# Reading a minibinder's interface with a universal stress protein

A methionine, flexible and oily, sits on a helix of our target, a universal stress protein from Anaerolineae. Around it lie aromatic rings, leucines and charged side chains. What should a 67-residue minibinder offer such a surface?

Target sequence: MTDSQPKQIICAVRGGAESRDTVSRAIQLALETGARLTFLHVMDAEFLQYATIGPLSVVYNELLEMGTFAMMILRDRAQRRGVTDVDYVVREGSIRKQLFQFAVATHAEVLVVGYPTRSSGRNVFEADEMDAFVTELERDAHIQVIQVKSANAARQ

Starting binder: METPSEYLLRRMREVLRKALRIYKETGDPEVKEFIKLAEPYIAGEDFEDIPPEEVEALLSEFRREIE

Folding the sequences together gives this model.
Amino acid sequence: MTDSQPKQIICAVRGGAESRDTVSRAIQLALETGARLTFLHVMDAEFLQYATIGPLSVVYNELLEMGTFAMMILRDRAQRRGVTDVDYVVREGSIRKQLFQFAVATHAEVLVVGYPTRSSGRNVFEADEMDAFVTELERDAHIQVIQVKSANAARQ
Amino acid sequence: METPSEYLLRRMREVLRKALRIYKETGDPEVKEFIKLAEPYIAGEDFEDIPPEEVEALLSEFRREIE
């Protein structure tokens, strides 16, 4: 009998090259453990706060729709690969805050995230920011964090 | 018939066209950054049935226009 088997795995999805390996790892872990898999996408509301004349607000709903549709693709992919209990959630706000709050509120045992890579995007965790985030989750919330390094990043 | 990945790529192109038009009209550096930031949604790692070079061509098209 198992007293503390994982009940939910959260896979944080940002998109891009690093997300492919992150998604694959989360699916494999869900298959190995039988845990529920939840894909979490956070729409970065702080990006919109930098619009000096407000023109980017006109594409916000389209980005939200696209992000939601991308999560549906990932859910369907996981189902096709054999994960029987999978869904997705889309949140808006600070990525770090939303990941932490969602993982704690849903009692997740595992959070799967991508490893920060150098890119031109604004949603790049610095290495020490990622370390602090992982420490906070593991120490304060007892949530295991699995950081997935992209195959593309490994070839640098 | 359009696959889900093809649909998503088409929507991405439409958003980028709108953003590029805004950038050319305004010169807004945040719009320029958005076009670069769209990479996570466009980079093609989640597009199982789309050749990677097709996604890269899309990105290159818009990035050339904001240089």

Every structure and outcome here reflects a computed picture of the interface, with nothing measured at the bench.

That methionine is target M66, and the binder's first helix covers it with L8, R11, M12 and V15. The second helix meets target F47, Y50 and L56, and an acidic loop faces target R77. Each round alters the incumbent, the best design so far.

## Round 1

Is L8->I + K18->E bad news for binding?

Result: Yes, predicted binding suffers badly. In the incumbent's first helix, L8 rests against target M66, F69 and A70, while K18 touches target V59 and pairs with E62. The variant cannot be placed reliably. Charge repulsion and an awkwardly branched isoleucine are both plausible causes.

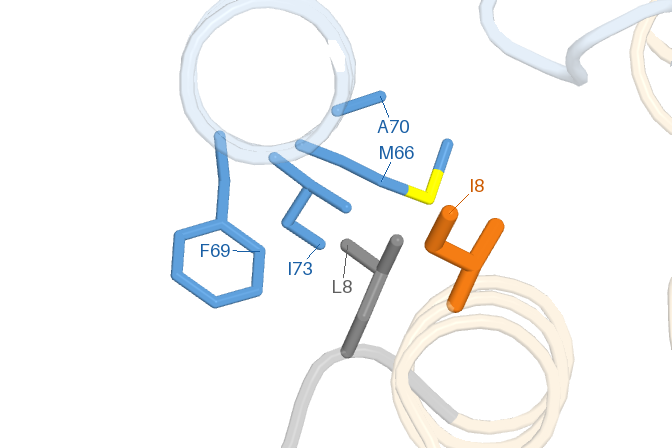
L8->I beside target M66, F69, A70 and I73, with the old side chain gray, the new one orange and target residues blue. Throughout, dashed lines are the polar contacts of just the one model drawn; only those that persist from model to model count as bonds in the text.

## Round 2

Is the Y7->M variant a stronger binder?

Result: No, it is predicted to bind about as well. Methionine keeps this first-helix position against target F69, although binder P4 loses that contact. The tyrosine ring seems dispensable, but the incumbent stays.

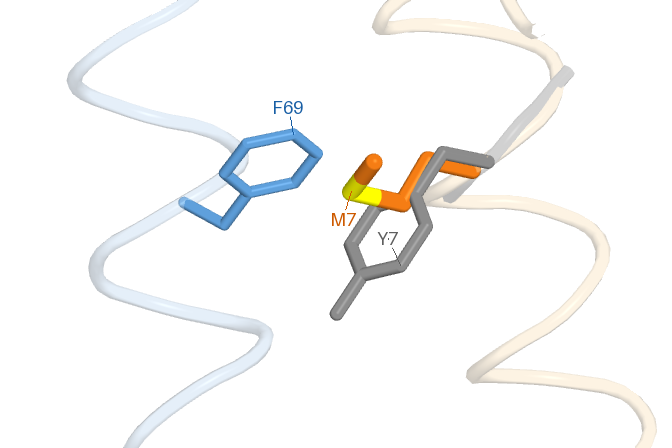
Y7->M beside target F69.

## Round 3

Does R11->N + L37->F make this a weaker binder?

Result: Yes, weaker in the prediction. Binder R11 forms a salt bridge with target E65 and leans on M66, while second-helix L37 meets target F47 and R122. The variant has no dependable binding geometry, and this round cannot apportion blame.

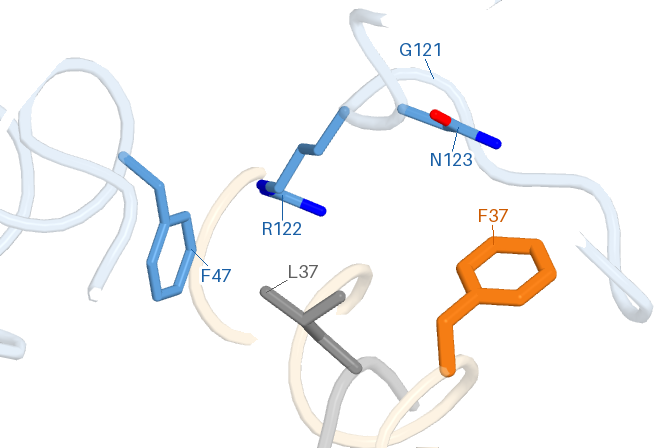
L37->F near target F47 and R122.

## Round 4

Is R11->N alone bad news?

Result: Yes, modelled binding suffers. Placement is again uncertain, so this substitution is harmful by itself. Asparagine, short and neutral, probably replaces neither arginine's reach across target M66 nor its attraction to E65.

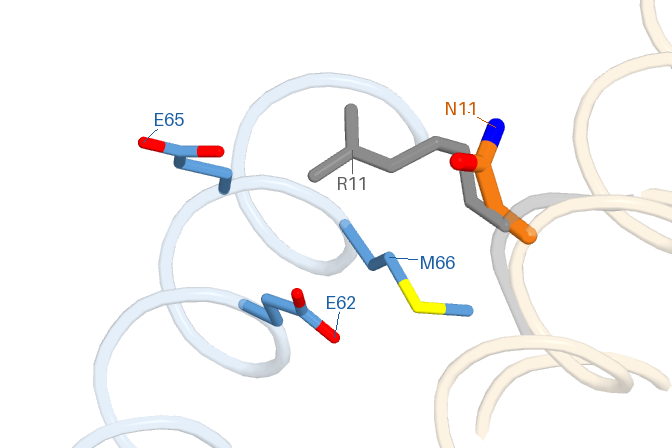
R11->N near target E62, E65 and M66.

## Round 5

Is the V15->I + A38->L variant a stronger binder?

Result: Yes, it is predicted to be stronger and becomes the incumbent. On the second helix, A38 has no steady partner, whereas leucine reaches target F47 and L63. Binder I15 keeps valine's contacts with target E62 and M66 but leaves V59. Added hydrophobic packing plausibly outweighs losing binder R11's salt bridge, though neither substitution is tested alone.

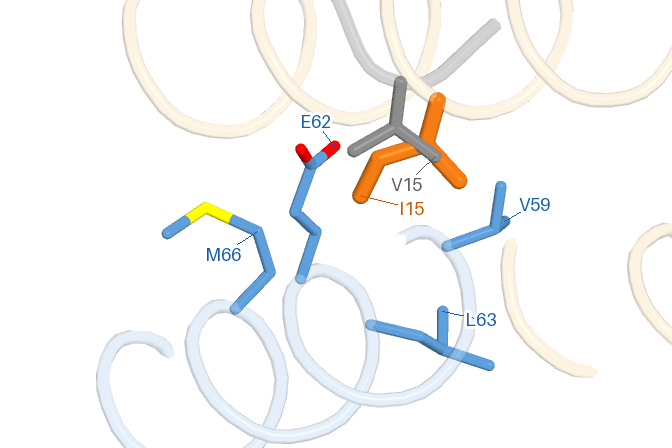
V15->I among target V59, E62, L63 and M66.

## Round 6

Does Y41->K + E48->Y weaken the binder?

Result: Yes, computed binding is far weaker. Second-helix Y41 lies against target H41, M43 and F47, while lysine meets only F47 and L63. In the loop, E48 gives up its salt bridge to target R77, and tyrosine touches target R20 instead. Placing a charge among oily groups and breaking a charge pair could both hurt.

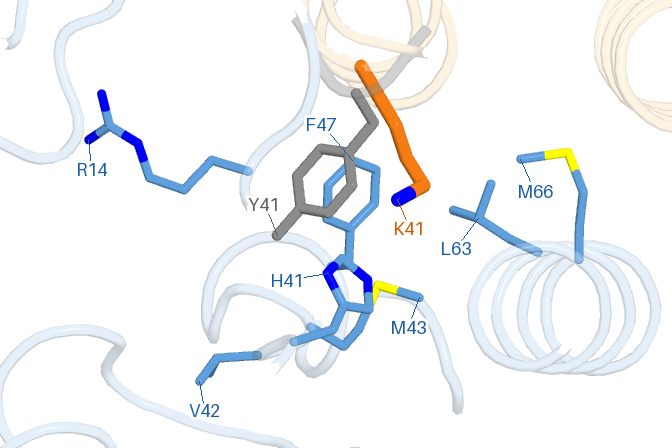
Y41->K near target H41, M43, F47 and L63.

## Round 7

Is R17->L bad news for binding?

Result: No, the prediction is neutral, and the incumbent stays. Neither side chain at this first-helix position steadily touches the target, which probably explains the indifference.

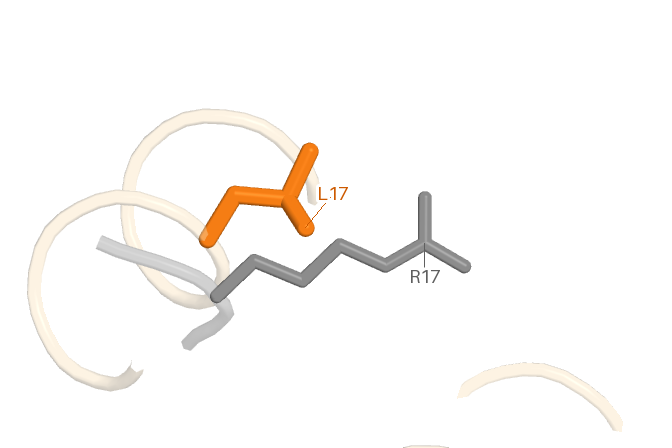
R17->L, with no target residue close enough to draw.

## Round 8

Is the P4->A + Y41->L variant a stronger binder?

Result: No, it is expected to be weaker. Alanine preserves proline's contacts with target F69 and I73 at the start of the first helix. Leucine touches target F47 and L63 but misses H41 and M43, making the lost tyrosine the likelier cause.

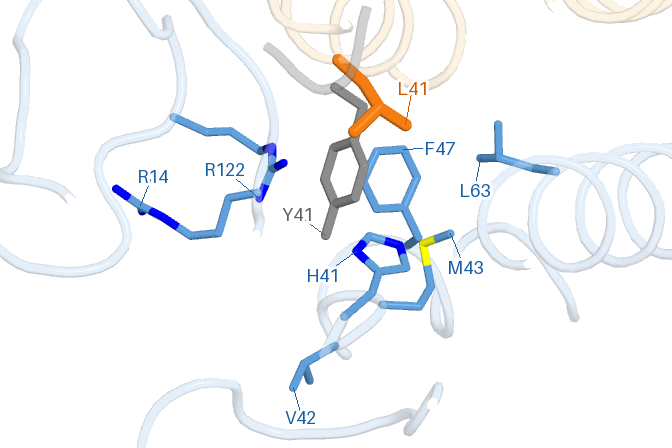
Y41->L near target H41, M43, F47 and L63.

## Round 9

Does G44->H make this a weaker binder?

Result: Yes, much weaker by prediction. At the end of the second helix, both residues form a backbone hydrogen bond with target G16. Elsewhere, binder Y7 leaves target M66 and binder P40 leaves target R122. Perhaps fitting a side chain into this close approach strains the surrounding interface.

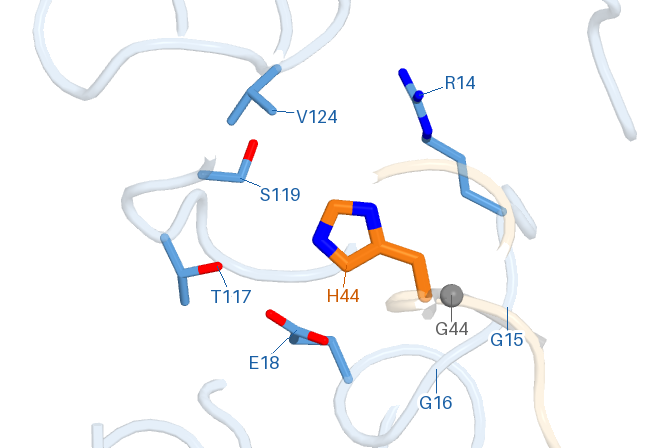
G44->H beside target R14, G15 and G16.

## Round 10

Is L9->F + E30->R bad news?

Result: No, good news: predicted binding rises, and both substitutions carry forward. First-helix position 9 has no steady target contact before or after, and second-helix R30 touches target Y50 and I53 just as glutamate does. Binder L8 gains target I73, but the contacts offer no clear explanation.

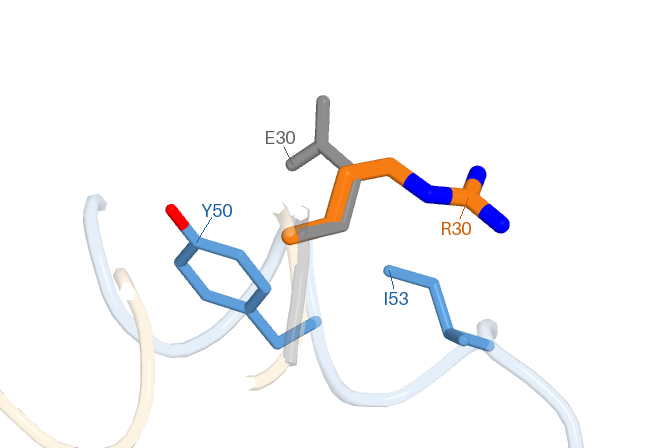
E30->R beside target Y50 and I53.

## Round 11

Is the Y41->Q + E45->I variant a stronger binder?

Result: No, modelled binding is about equal, so the incumbent stays. Glutamine keeps target F47 but loses tyrosine's hydrogen bond to target H41 and its packing on H41 and L63. Loop position 45 only grazes target G15 and G16 either way. Glutamine may be tolerable, or isoleucine may offset its cost.

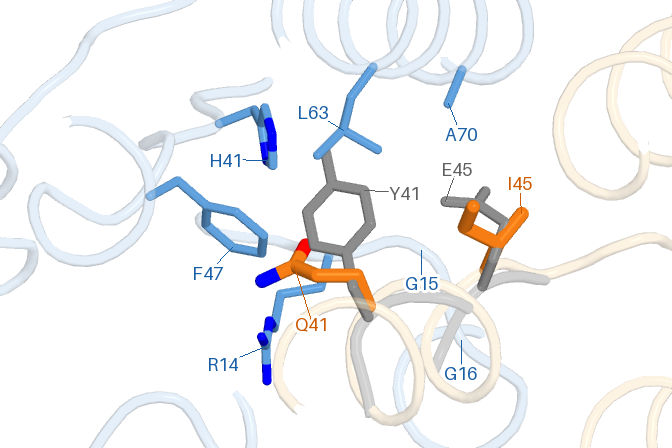
Y41->Q + E45->I near target G15, G16, H41 and F47.

## Round 12

Does R63->Q weaken the binder?

Result: Yes, predicted binding falls sharply. Neither residue at this third-helix position steadily contacts the target, yet the binder shifts, and its P4, Y7 and M12 lose target F69, M66 and L63, respectively. The effect appears indirect, and the contacts do not reveal its cause.

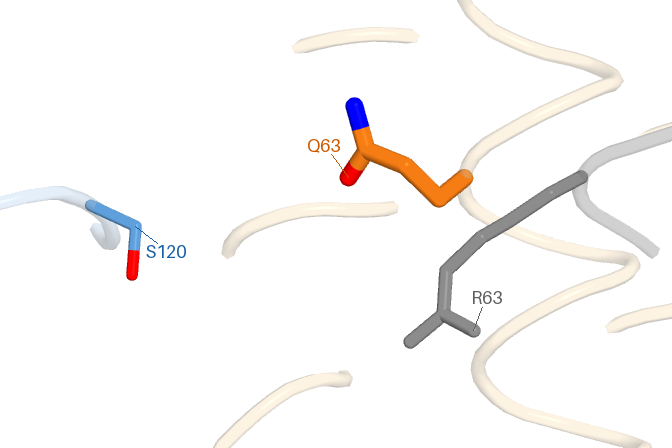
R63->Q with target S120.

## Round 13

Is G44->Y bad news for binding?

Result: Yes, computed binding suffers. Glycine's backbone hydrogen bonds with target G15 and G16 give way to tyrosine packing against target R14 and S19. Together with the histidine result, this suggests there is little room for bulk here.

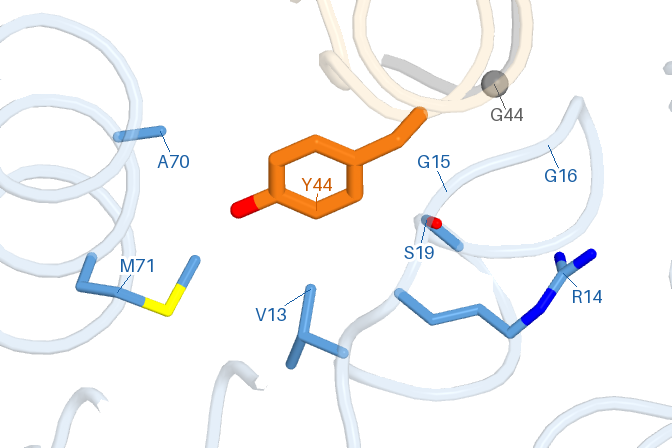
G44->Y among target R14, G15, G16 and S19.

## Round 14

Is the E39->M + P40->L variant a stronger binder?

Result: No, it is predicted to be weaker. In the second helix, position 39 remains without a steady partner, while position 40 trades target G121 for packing and a backbone hydrogen bond with R122. The binder shifts, pulling its L8 off target F69 and I73. The new bond may come at the expense of better packing elsewhere.

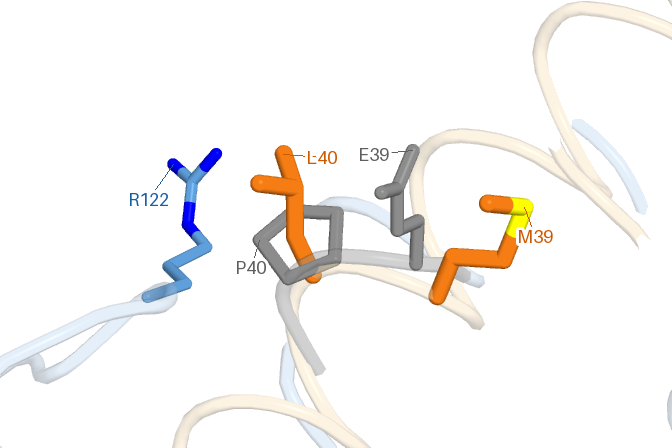
E39->M + P40->L near target R122, with the old binder laid onto the new pose.

## Round 15

Does E45->L make this a weaker binder?

Result: No, a stronger one in the prediction, and our new incumbent. Glutamate brushes target G15, G16 and A70, leucine only A70, while binder Y41 gains target M43. With so little direct contact, the benefit may come from removing an unpaired charge. That would also fit isoleucine offsetting a loss in round 11.

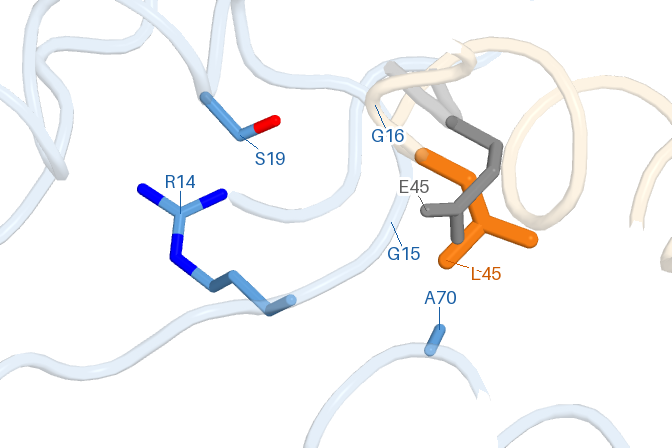
E45->L near target G15, G16 and A70.

## Round 16

Is D46->P bad news?

Result: No, it is neutral news for predicted binding, and the incumbent stays. This loop aspartate forms salt bridges with target R20 and R77, whereas proline settles against target A70, I73 and L74. Nonpolar packing apparently compensates for the lost charge pairs.

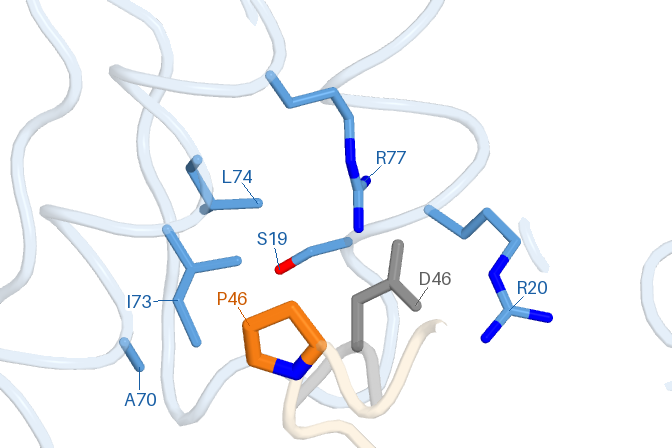
D46->P among target R20, A70, I73, L74 and R77.

## Round 17

Is the R11->I + Y41->A variant a stronger binder?

Result: No, it is computed to be far weaker. Isoleucine touches target E62 and E65 but loses arginine's salt bridge and its hold on M66. Alanine forfeits tyrosine's contacts with target H41, M43, F47 and L63. Both helices lose grip, so both substitutions may contribute.

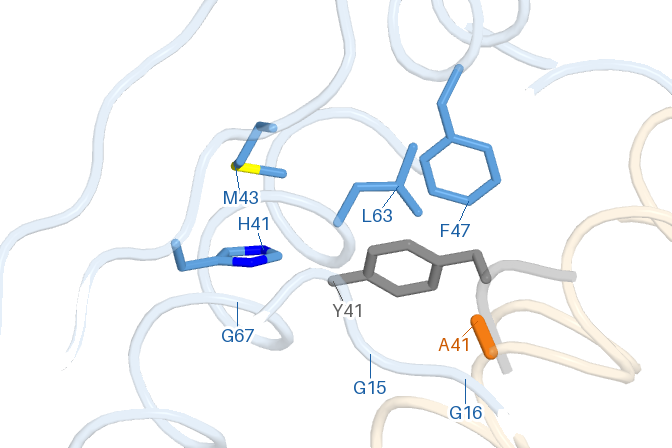
Y41->A near target H41, M43, F47 and L63.

## Round 18

Does L38->W + P40->Q weaken the binder?

Result: Yes, modelled binding is far weaker. Tryptophan meets target F47 and L63 as leucine does, but binder Y7 and I15 come off target M66, as though the larger ring props the interface open. Glutamine also loses proline's backbone hydrogen bond to target G16, so bulk is only one suspect.

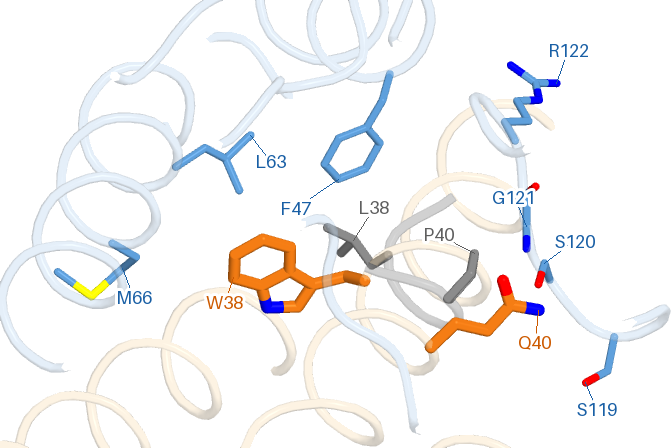
L38->W + P40->Q near target F47, L63, M66, S120 and G121.

## Round 19

Is R30->E + L38->A bad news for binding?

Result: Yes, predicted binding suffers greatly. Both positions return to their starting residues. Glutamate only skims target Y50 and I53, where arginine packs, and alanine keeps target F47 but loses L63. This supports the value of the incumbent's pair without separating their contributions.

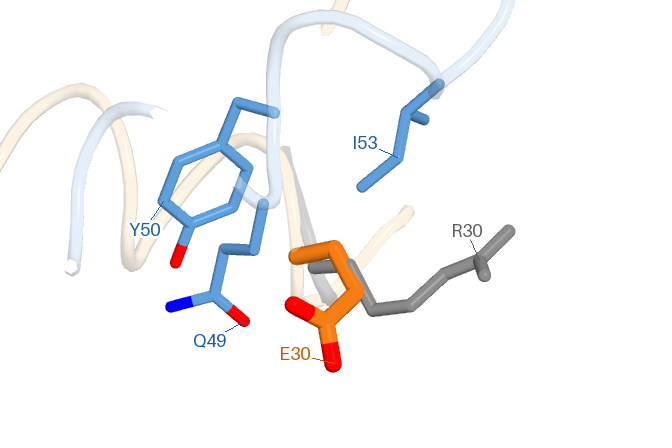
R30->E beside target Q49, Y50 and I53.

## What does this target want?

The best design comes from round 15 and carries L9->F + V15->I + E30->R + A38->L + E45->L. Its predicted binding is far better than the starting design's, and its interface is modelled with confidence.

Final binder: METPSEYLFRRMREILRKALRIYKETGDPRVKEFIKLLEPYIAGLDFEDIPPEEVEALLSEFRREIE

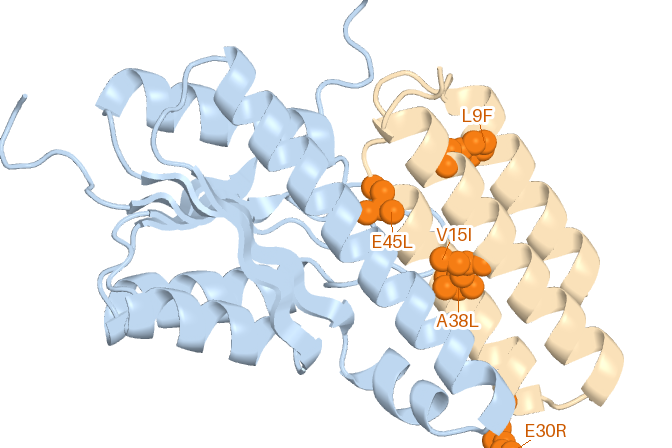
The final complex, with the target pale blue, the binder pale orange and side chains that differ from the start as orange spheres.

On the binder's first helix, the predictions favor a largely nonpolar face of P4, Y7, L8, M12 and I15 over target L63, M66, F69 and I73, with methionine also acceptable at position 7. Long, positive R11 and K18 flank that face and pair with target E65 and E62.

On the second helix, they favor hydrophobic F34, L37 and L38 around target F47, with R30 beside target Y50 and I53, although the evidence for positions 30 and 38 comes from paired substitutions. Binder Y41 supplies both packing and a hydrogen bond to target H41. Glycine suits binder position 44 and leucine position 45. Acidic D46 and E48 meet the target's arginines, though proline serves about as well at 46.

The predictions argue against asparagine at binder position 11, bulky rings at 44 and glutamine at 63, even though that last position has no steady target contact. Less directly, they discourage reversing K18's charge, replacing P40, putting alanine or tryptophan at 38, and exchanging Y41 for lysine, leucine or alanine.